# Substitutions in a nanobody against a RelE/StbE-family toxin

The target is a bacterial type II toxin-antitoxin system mRNA interferase toxin of the RelE/StbE family.

Target sequence: MIIHVHRRFKKRYVKLSPFLREKIDRVIMLFEQTPFAPSLCNHALVGALKDKRAISVTSDIRIIYEMEGEHAVVLFLDVGRHGQVYK

Starting nanobody, numbered sequentially along the chain: QVQLQESGGGLVQPGGSLRLSCAASGRTLSIFNVGWFRQAPGKGREFVASIDGDEGSTDYTDSVKGRFTISRDNAKNTMYLQMNNLKPEDTATYYCARGGLSLDVIPEENVYHWGQGTQVTVSS

The predicted pose of the binder on its target:
């Protein structure tokens, strides 16, 4: 799996609390090993975000990503509260 | 399983050079803050050097500045530590470390993955 991070993801990540940044790091590390681990709640998105996927960091914090070749290449697009990232 | 594998350690005379390598299998280094720690016998593990996953900014502990150079080859998923002008004080087990996506120096408590260590011995 090759992982890239979009500039929007980085911009939002660095503004989050140290606690949330640590959780995001651990979620990405779990995703790297087991992208469909139950705790990630990995699911396809619809509507304006069709062809994108989401994983859960907390009950409210999501990571939005896209993939190529069955997770051979992954781009993390965005991270933040549910209402922020689904717009 | 994911492995961080160090290599390039050994016995060297004072003033000599070594290049340590850390190859990752099953894990990417490219977006993470990565670095080297070392542990001398009877001492705690100490930070040596780090390289940022984003812009490639480097940081070094004071005792190695100007002698050691950290670098990363993302195409090979490998990190390096070039150690020049080695001193007996540099004798230690050197550990490859992968931190998070943070742009800061890697504190030891924020290391998520450790290599097994490689021995560097500087002795005449």
């Amino acid at each position: 799996m090759i992982i890239h991070v979009h500039r929007r993801f980085k911009k939002r990540y660095v503004k989050l609390s140290p606690f949330l940044r640590e959780k995001i790091d651990r979620v990405i590390m779990l995703f790297e090993q087991t992208p469909f681990a139950p705790s990630l709640c990995n699911h396809a998105l619809v509507g304006a975000l069709k062809d994108k996927r989401a994983i859960s960091v907390t009950s409210d914090i999501r990571i939005i990503y896209e993939m190529e070749g069955e997770h051979a290449v992954v781009l993390f697009l965005d991270v933040g509260r549910h209402g922020q990232v689904y717009k | 399983q994911v492995q961080l594998q160090e290599s390039g350690g050994g016995l060297v005379q004072p003033g000599g050079s070594l290049r340590l390598s850390c190859a990752a299998s099953g894990r990417t280094l490219s977006i993470f803050n990565v670095g080297w720690f070392r542990q001398a016998p009877g001492k705690g593990r100490e930070f040596v050097a780090s390289i940022d996953g984003d812009e490639g900014s480097t940081d070094y502990t004071d005792s190695v500045k100007g002698r050691f150079t950290i670098s990363r080859d993302n195409a090979k998923n490998t990190m390096y530590l070039q150690m020049n002008n080695l001193k007996p004080e540099d004798t230690a087990t050197y550990y490859c470390a992968r931190g998070g996506l943070s742009l800061d120096v890697i504190p030891e408590e924020n290391v998520y993955h450790w290599g097994q260590g490689t021995q560097v011995t500087v002795s005449s």

All structures and binding effects here are model predictions, and experiments might show otherwise.

## 1. Phe32→Leu + Gly100→Tyr

I read Phe32→Leu + Gly100→Tyr as a large predicted loss for binding relative to the starting design, which remains the reference. Originally, Phe32 in CDR1 rests against target Met29, while Gly100 in CDR3 grazes target Asp25 and Met29. The variant cannot be placed reliably, so lost aromatic packing and crowding by the tyrosine are both only possibilities.

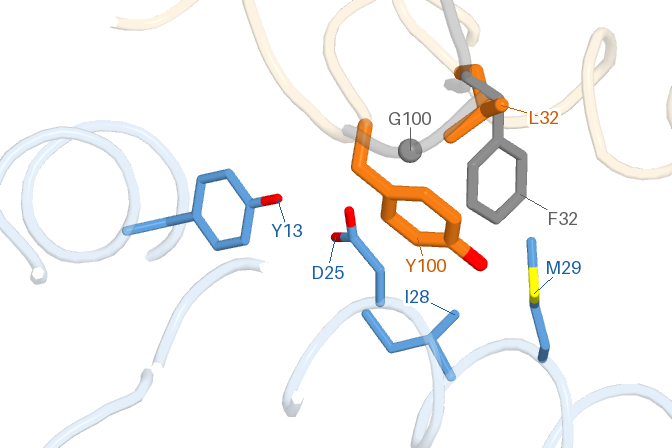
Gly100→Tyr and Phe32→Leu with target Tyr13, Asp25, Ile28 and Met29; old side chains are gray, new ones orange and target residues blue. Dashes in these pictures mark polar contacts in a single prediction; only those that persist from model to model count as bonds in the text.

## 2. Ser30→Arg + Leu101→Tyr

If Ser30→Arg + Leu101→Tyr is made, the nanobody is predicted to bind much worse. In the reference, Ser30 of CDR1 only brushes target Ile3. Leu101 of CDR3 lies against target Phe9 and Tyr13, and its backbone hydrogen-bonds to Asp25. Both replacements add bulk, but without a dependable pose neither can be singled out.

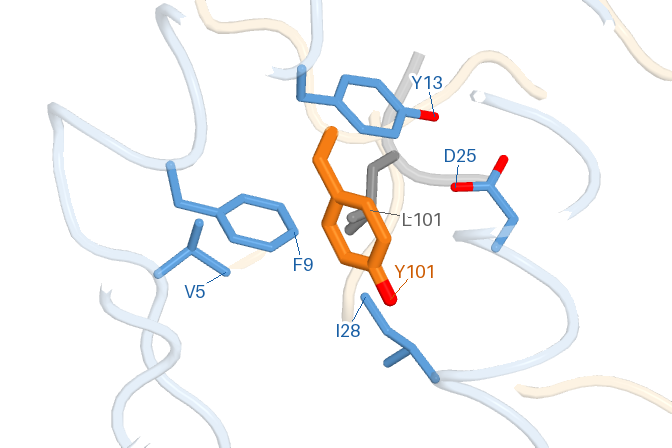
Leu101→Tyr with target Val5, Phe9, Tyr13, Asp25 and Ile28.

## 3. Arg27→Tyr + Phe32→Val

With Arg27→Tyr + Phe32→Val, the predicted association deteriorates. Arg27 in CDR1 lies along target Glu32 and Gln33 and forms a salt bridge with the glutamate. Tyrosine cannot supply that charge, and valine has less reach than phenylalanine toward target Met29. Either could matter, as the new binding mode is uncertain.

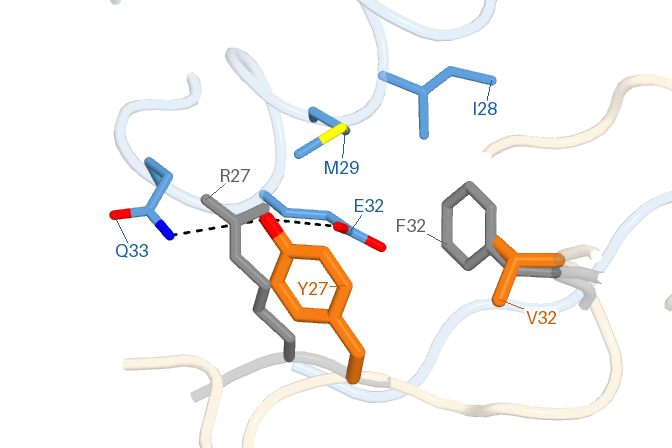
Arg27→Tyr and Phe32→Val with target Ile28, Met29, Glu32 and Gln33.

## 4. Leu101→Ile

The prediction for Leu101→Ile places it below the reference. Isoleucine is as large and hydrophobic as leucine but branches closer to the backbone, and no reliable pose emerges. The helical surface at target Phe9 and Tyr13 therefore appears to select for shape, which would also fit the tyrosine in design 2.

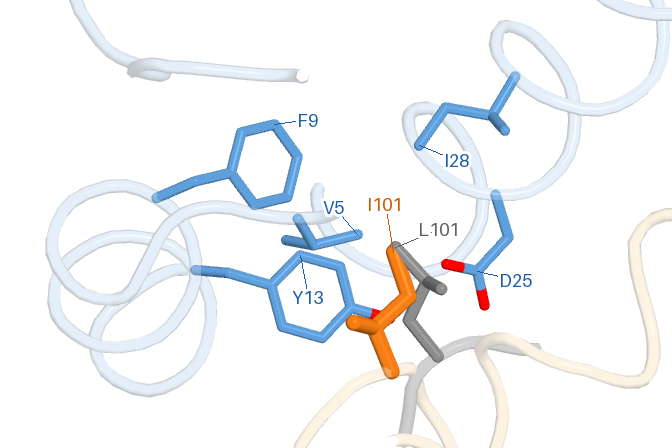
Leu101→Ile with target Val5, Phe9, Tyr13, Asp25 and Ile28.

## 5. Phe32→Tyr + Arg98→Glu

The Phe32→Tyr + Arg98→Glu variant's predicted grip is looser than the reference's. Arg98 in CDR3 forms a second salt bridge to target Glu32, which a glutamate would be expected to repel. Tyr32 also adds a hydroxyl to a ring that meets the nonpolar target Met29. The pose is unresolved, and the two effects cannot be separated.

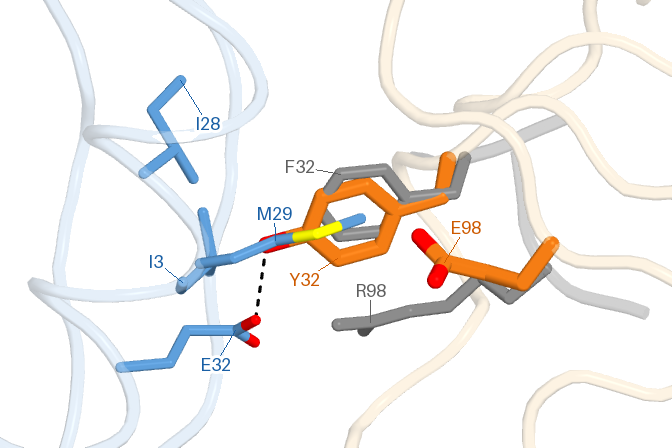
Phe32→Tyr and Arg98→Glu with target Ile3, Ile28, Met29 and Glu32.

## 6. Asn110→Arg

I take Asn110→Arg to be a predicted gain for binding, and it becomes the reference. Asn110 in CDR3 has no lasting contact, whereas the longer arginine reaches target Glu22, plausibly helped by their opposite charges.

The interface also adjusts elsewhere. Binder Thr28 trades its hydrogen bond with target Glu32 for one to the backbone of Ile3, and binder Leu101 gains contact with target Ile28. Binder Arg27 and Tyr112 lose their packing against target Gln33 and Glu22, respectively.

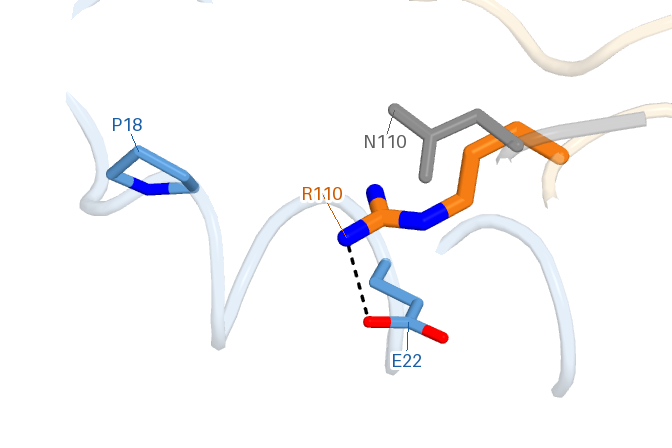
Asn110→Arg with target Pro18 and Glu22.

## 7. Ser102→Gly + Tyr112→Phe

If Ser102→Gly + Tyr112→Phe is made in CDR3, the nanobody is expected to bind about equally well, and the reference is unchanged. Glycine gives up the backbone hydrogen bond from Ser102 to target Tyr13. Phenylalanine covers target Asp25, Arg26 and Met29 just as tyrosine does, suggesting that the ring matters more than its hydroxyl.

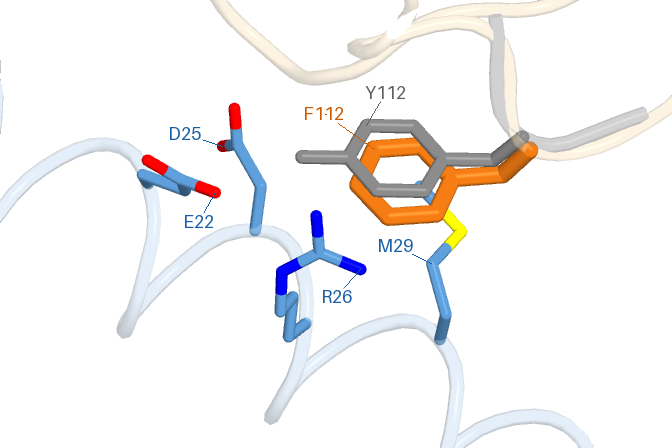
Tyr112→Phe with target Glu22, Asp25, Arg26 and Met29.

## 8. Ile31→Val + Asp54→Leu

With Ile31→Val + Asp54→Leu, the predicted association improves, and both are carried forward. In CDR1, the smaller Val31 keeps contact with target Val5 but releases Ile3, which binder Phe32 now reaches.

In CDR2, Asp54 merely rests on target Lys10 in the reference, without the salt bridge of the starting design. Leu54 lies against both Lys10 and Tyr13 and makes a backbone hydrogen bond to the lysine. A nonpolar side chain may suit the lysine's carbon chain and the neighbouring ring, although neither substitution is tested alone.

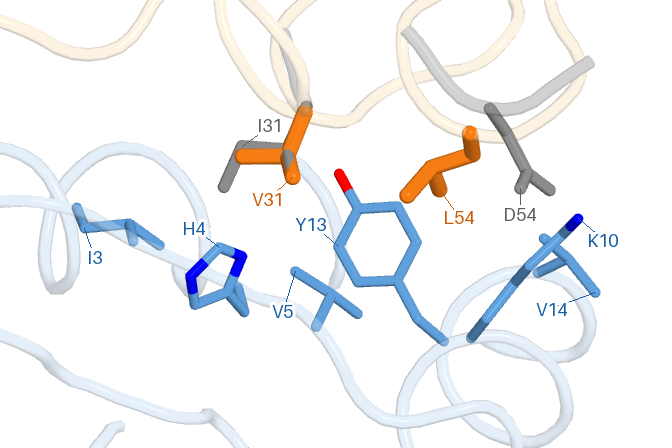
Ile31→Val and Asp54→Leu with target Ile3, His4, Val5, Lys10, Tyr13 and Val14.

## 9. Ser102→Pro

Modelling ranks Ser102→Pro far below the reference. The backbone hydrogen bond to target Tyr13 disappears, but it also does so with glycine in design 7, at no apparent cost. Proline's rigid ring more probably distorts CDR3. Consistent with this, binder Leu103 loses target Val14, binder Leu54 loses target Tyr13, and CDR1 rearranges its contacts around target Ile3.

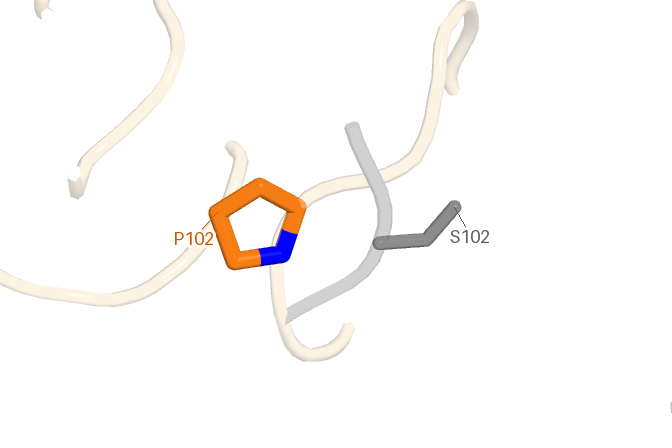
Ser102→Pro, with the old binder laid onto the new pose and no target residue close enough to draw.

## 10. Tyr112→Phe

The Tyr112→Phe variant's computed grip is no tighter or looser than before, and tyrosine is retained. The ring still covers target Asp25, Arg26 and Met29, while binder Gly26 gains a backbone hydrogen bond with target Met1. Tested alone, the hydroxyl appears dispensable.

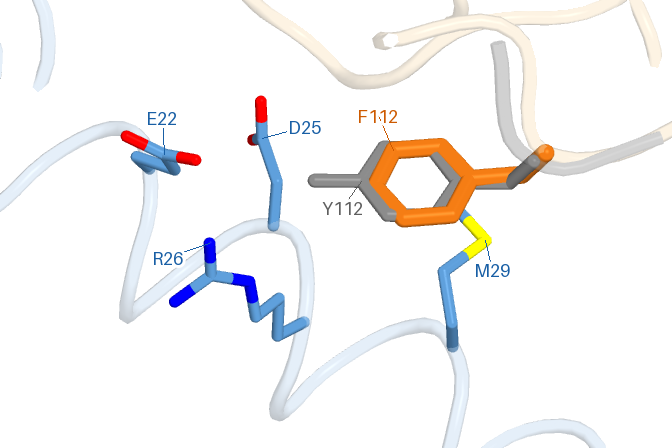
Tyr112→Phe with target Glu22, Asp25, Arg26 and Met29.

## 11. Phe32→Leu + Tyr112→Phe

In my reading, Phe32→Leu + Tyr112→Phe is a large predicted loss. Since Tyr112→Phe alone is neutral on this reference, the evidence points to position 32. Phe32 spans target Ile3, Ile28 and Met29, joining a strand to a helix, whereas leucine reaches only Met29. Binder Arg27 also exchanges its salt bridge with target Glu32 for a hydrogen bond to that residue's backbone.

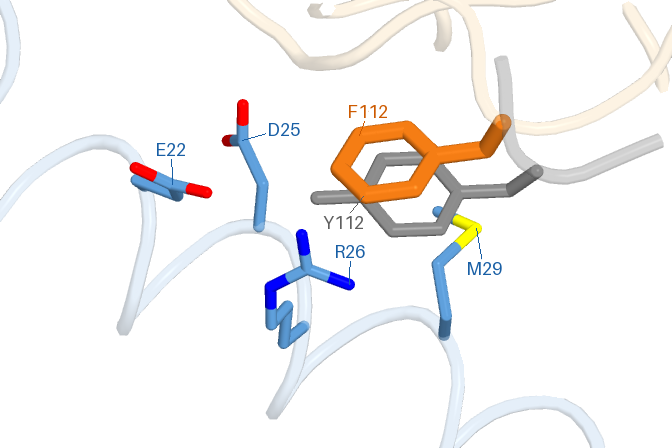
Tyr112→Phe with target Glu22, Asp25, Arg26 and Met29.

## 12. Ser102→Gly + Pro107→Arg

If Ser102→Gly + Pro107→Arg is made, the nanobody is predicted to bind better, and this design becomes the reference. The contacts do not explain the gain: Gly102 loses the hydrogen bond to target Tyr13, and neither residue at position 107 consistently touches the target. Greater CDR3 flexibility or added positive charge might contribute, but neither substitution is isolated.

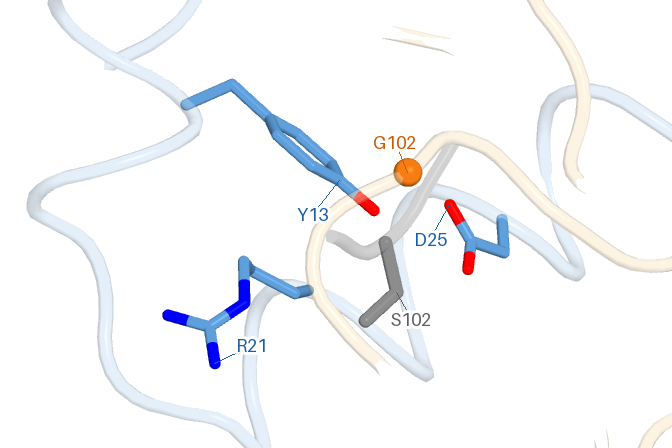
Ser102→Gly with target Tyr13, Arg21 and Asp25.

## 13. Ile106→Leu + Tyr112→Phe

With Ile106→Leu + Tyr112→Phe, the predicted association holds, and neither is adopted. Position 106 in CDR3 makes no persistent contact with either side chain. Phe112 keeps target Arg26 and Met29 but loses Asp25, and binder Arg110 approaches the like-charged target Arg26, without an evident net penalty.

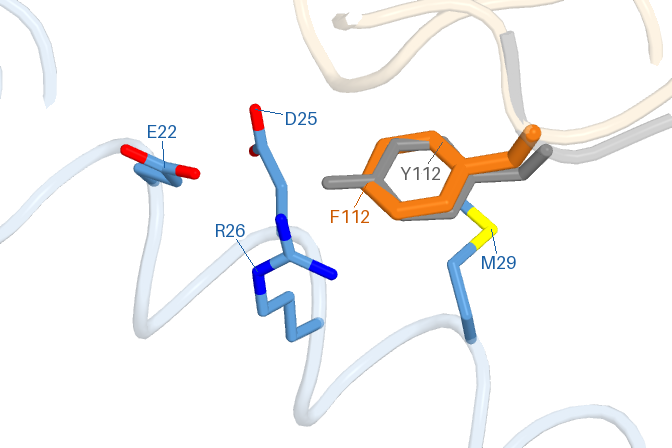
Tyr112→Phe with target Glu22, Asp25, Arg26 and Met29.

## 14. Gly26→Asp + Arg27→Glu

The prediction puts Gly26→Asp + Arg27→Glu far below the reference. Gly26 only skims target Met1, but Asp26 brings a negative charge close to target Glu32. Glu27 loses the arginine's salt bridge to that glutamate and rests on target Ile2 instead. Binder Thr28 also loses its hydrogen bond to target Ile3, although binder Gly102 gains one to Tyr13. Repulsion in place of attraction is the likely cause, with each substitution's share unknown.

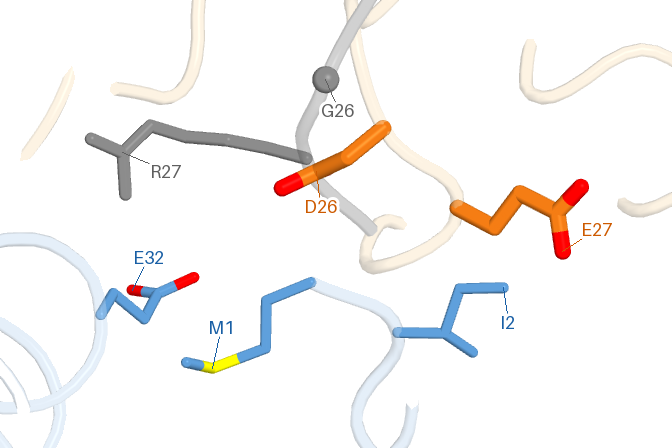
Arg27→Glu and Gly26→Asp with target Met1, Ile2 and Glu32, the old binder laid onto the new pose.

## 15. Arg110→Tyr

The Arg110→Tyr variant's modelled grip is looser than before, so arginine stays. In the current reference, Arg110 forms salt bridges with target Glu22 and Asp25. Tyrosine still lies against Glu22 but makes neither bridge, and a hydrogen bond regained between binder Gly102 and target Tyr13 does not compensate. Together with the original asparagine, this suggests that the site rewards positive charge more than bulk.

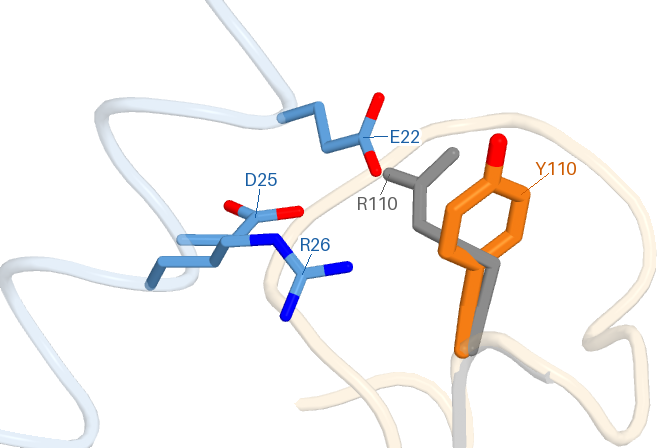
Arg110→Tyr with target Glu22, Asp25 and Arg26.

## 16. Ile106→Leu

I regard Ile106→Leu as making no real difference to predicted binding, and it is not kept. Neither isomer engages the target steadily. Binder Val31 gains contact with target Ile3, while binder Arg110 loses its bridge to target Asp25, so that particular bridge may not be essential.

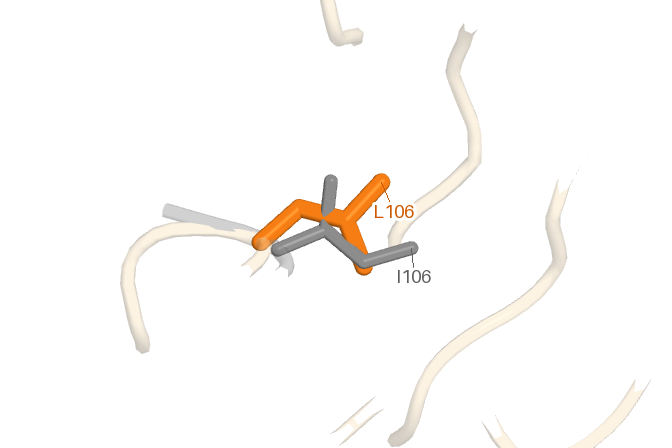
Ile106→Leu, with no target residue close enough to draw.

## What the target asks of a binder

The best design is design 12, which carries Ile31→Val + Asp54→Leu + Ser102→Gly + Pro107→Arg + Asn110→Arg. It is predicted to bind far better than the starting nanobody, with a confidently modelled interface.

Final sequence: QVQLQESGGGLVQPGGSLRLSCAASGRTLSVFNVGWFRQAPGKGREFVASIDGLEGSTDYTDSVKGRFTISRDNAKNTMYLQMNNLKPEDTATYYCARGGLGLDVIREERVYHWGQGTQVTVSS

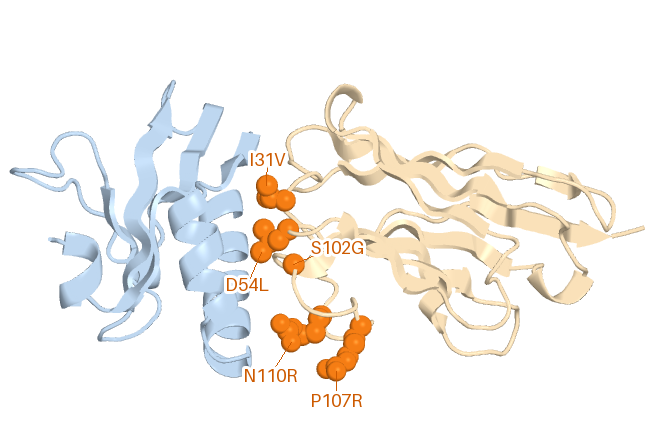
The whole final complex, with the target pale blue, the binder pale orange and side chains that differ from the start as orange spheres.

The predictions favor closely fitted hydrophobic side chains. Binder Phe32 spans target Ile3, Ile28 and Met29, and binder Leu101 meets target Phe9, Tyr13 and Ile28. Either tyrosine or phenylalanine serves at binder position 112, over target Arg26 and Met29. Binder Val31, Leu54 and Leu103 extend the packing to target Val5, Lys10, Tyr13, Val14 and Arg21, though their individual contributions are untested.

Around this packing, the predictions favor complementary charges: binder Arg27 and Arg98 against target Glu32, and binder Arg110 against target Glu22 and Asp25. Binder Asp104, never varied, pairs with target Arg21, and binder Thr28 hydrogen-bonds to the backbone of target Ile3.

The models argue against acidic residues near target Glu32, a smaller side chain at binder position 32, reshaping Leu101, proline at position 102 and removing the charge at position 110.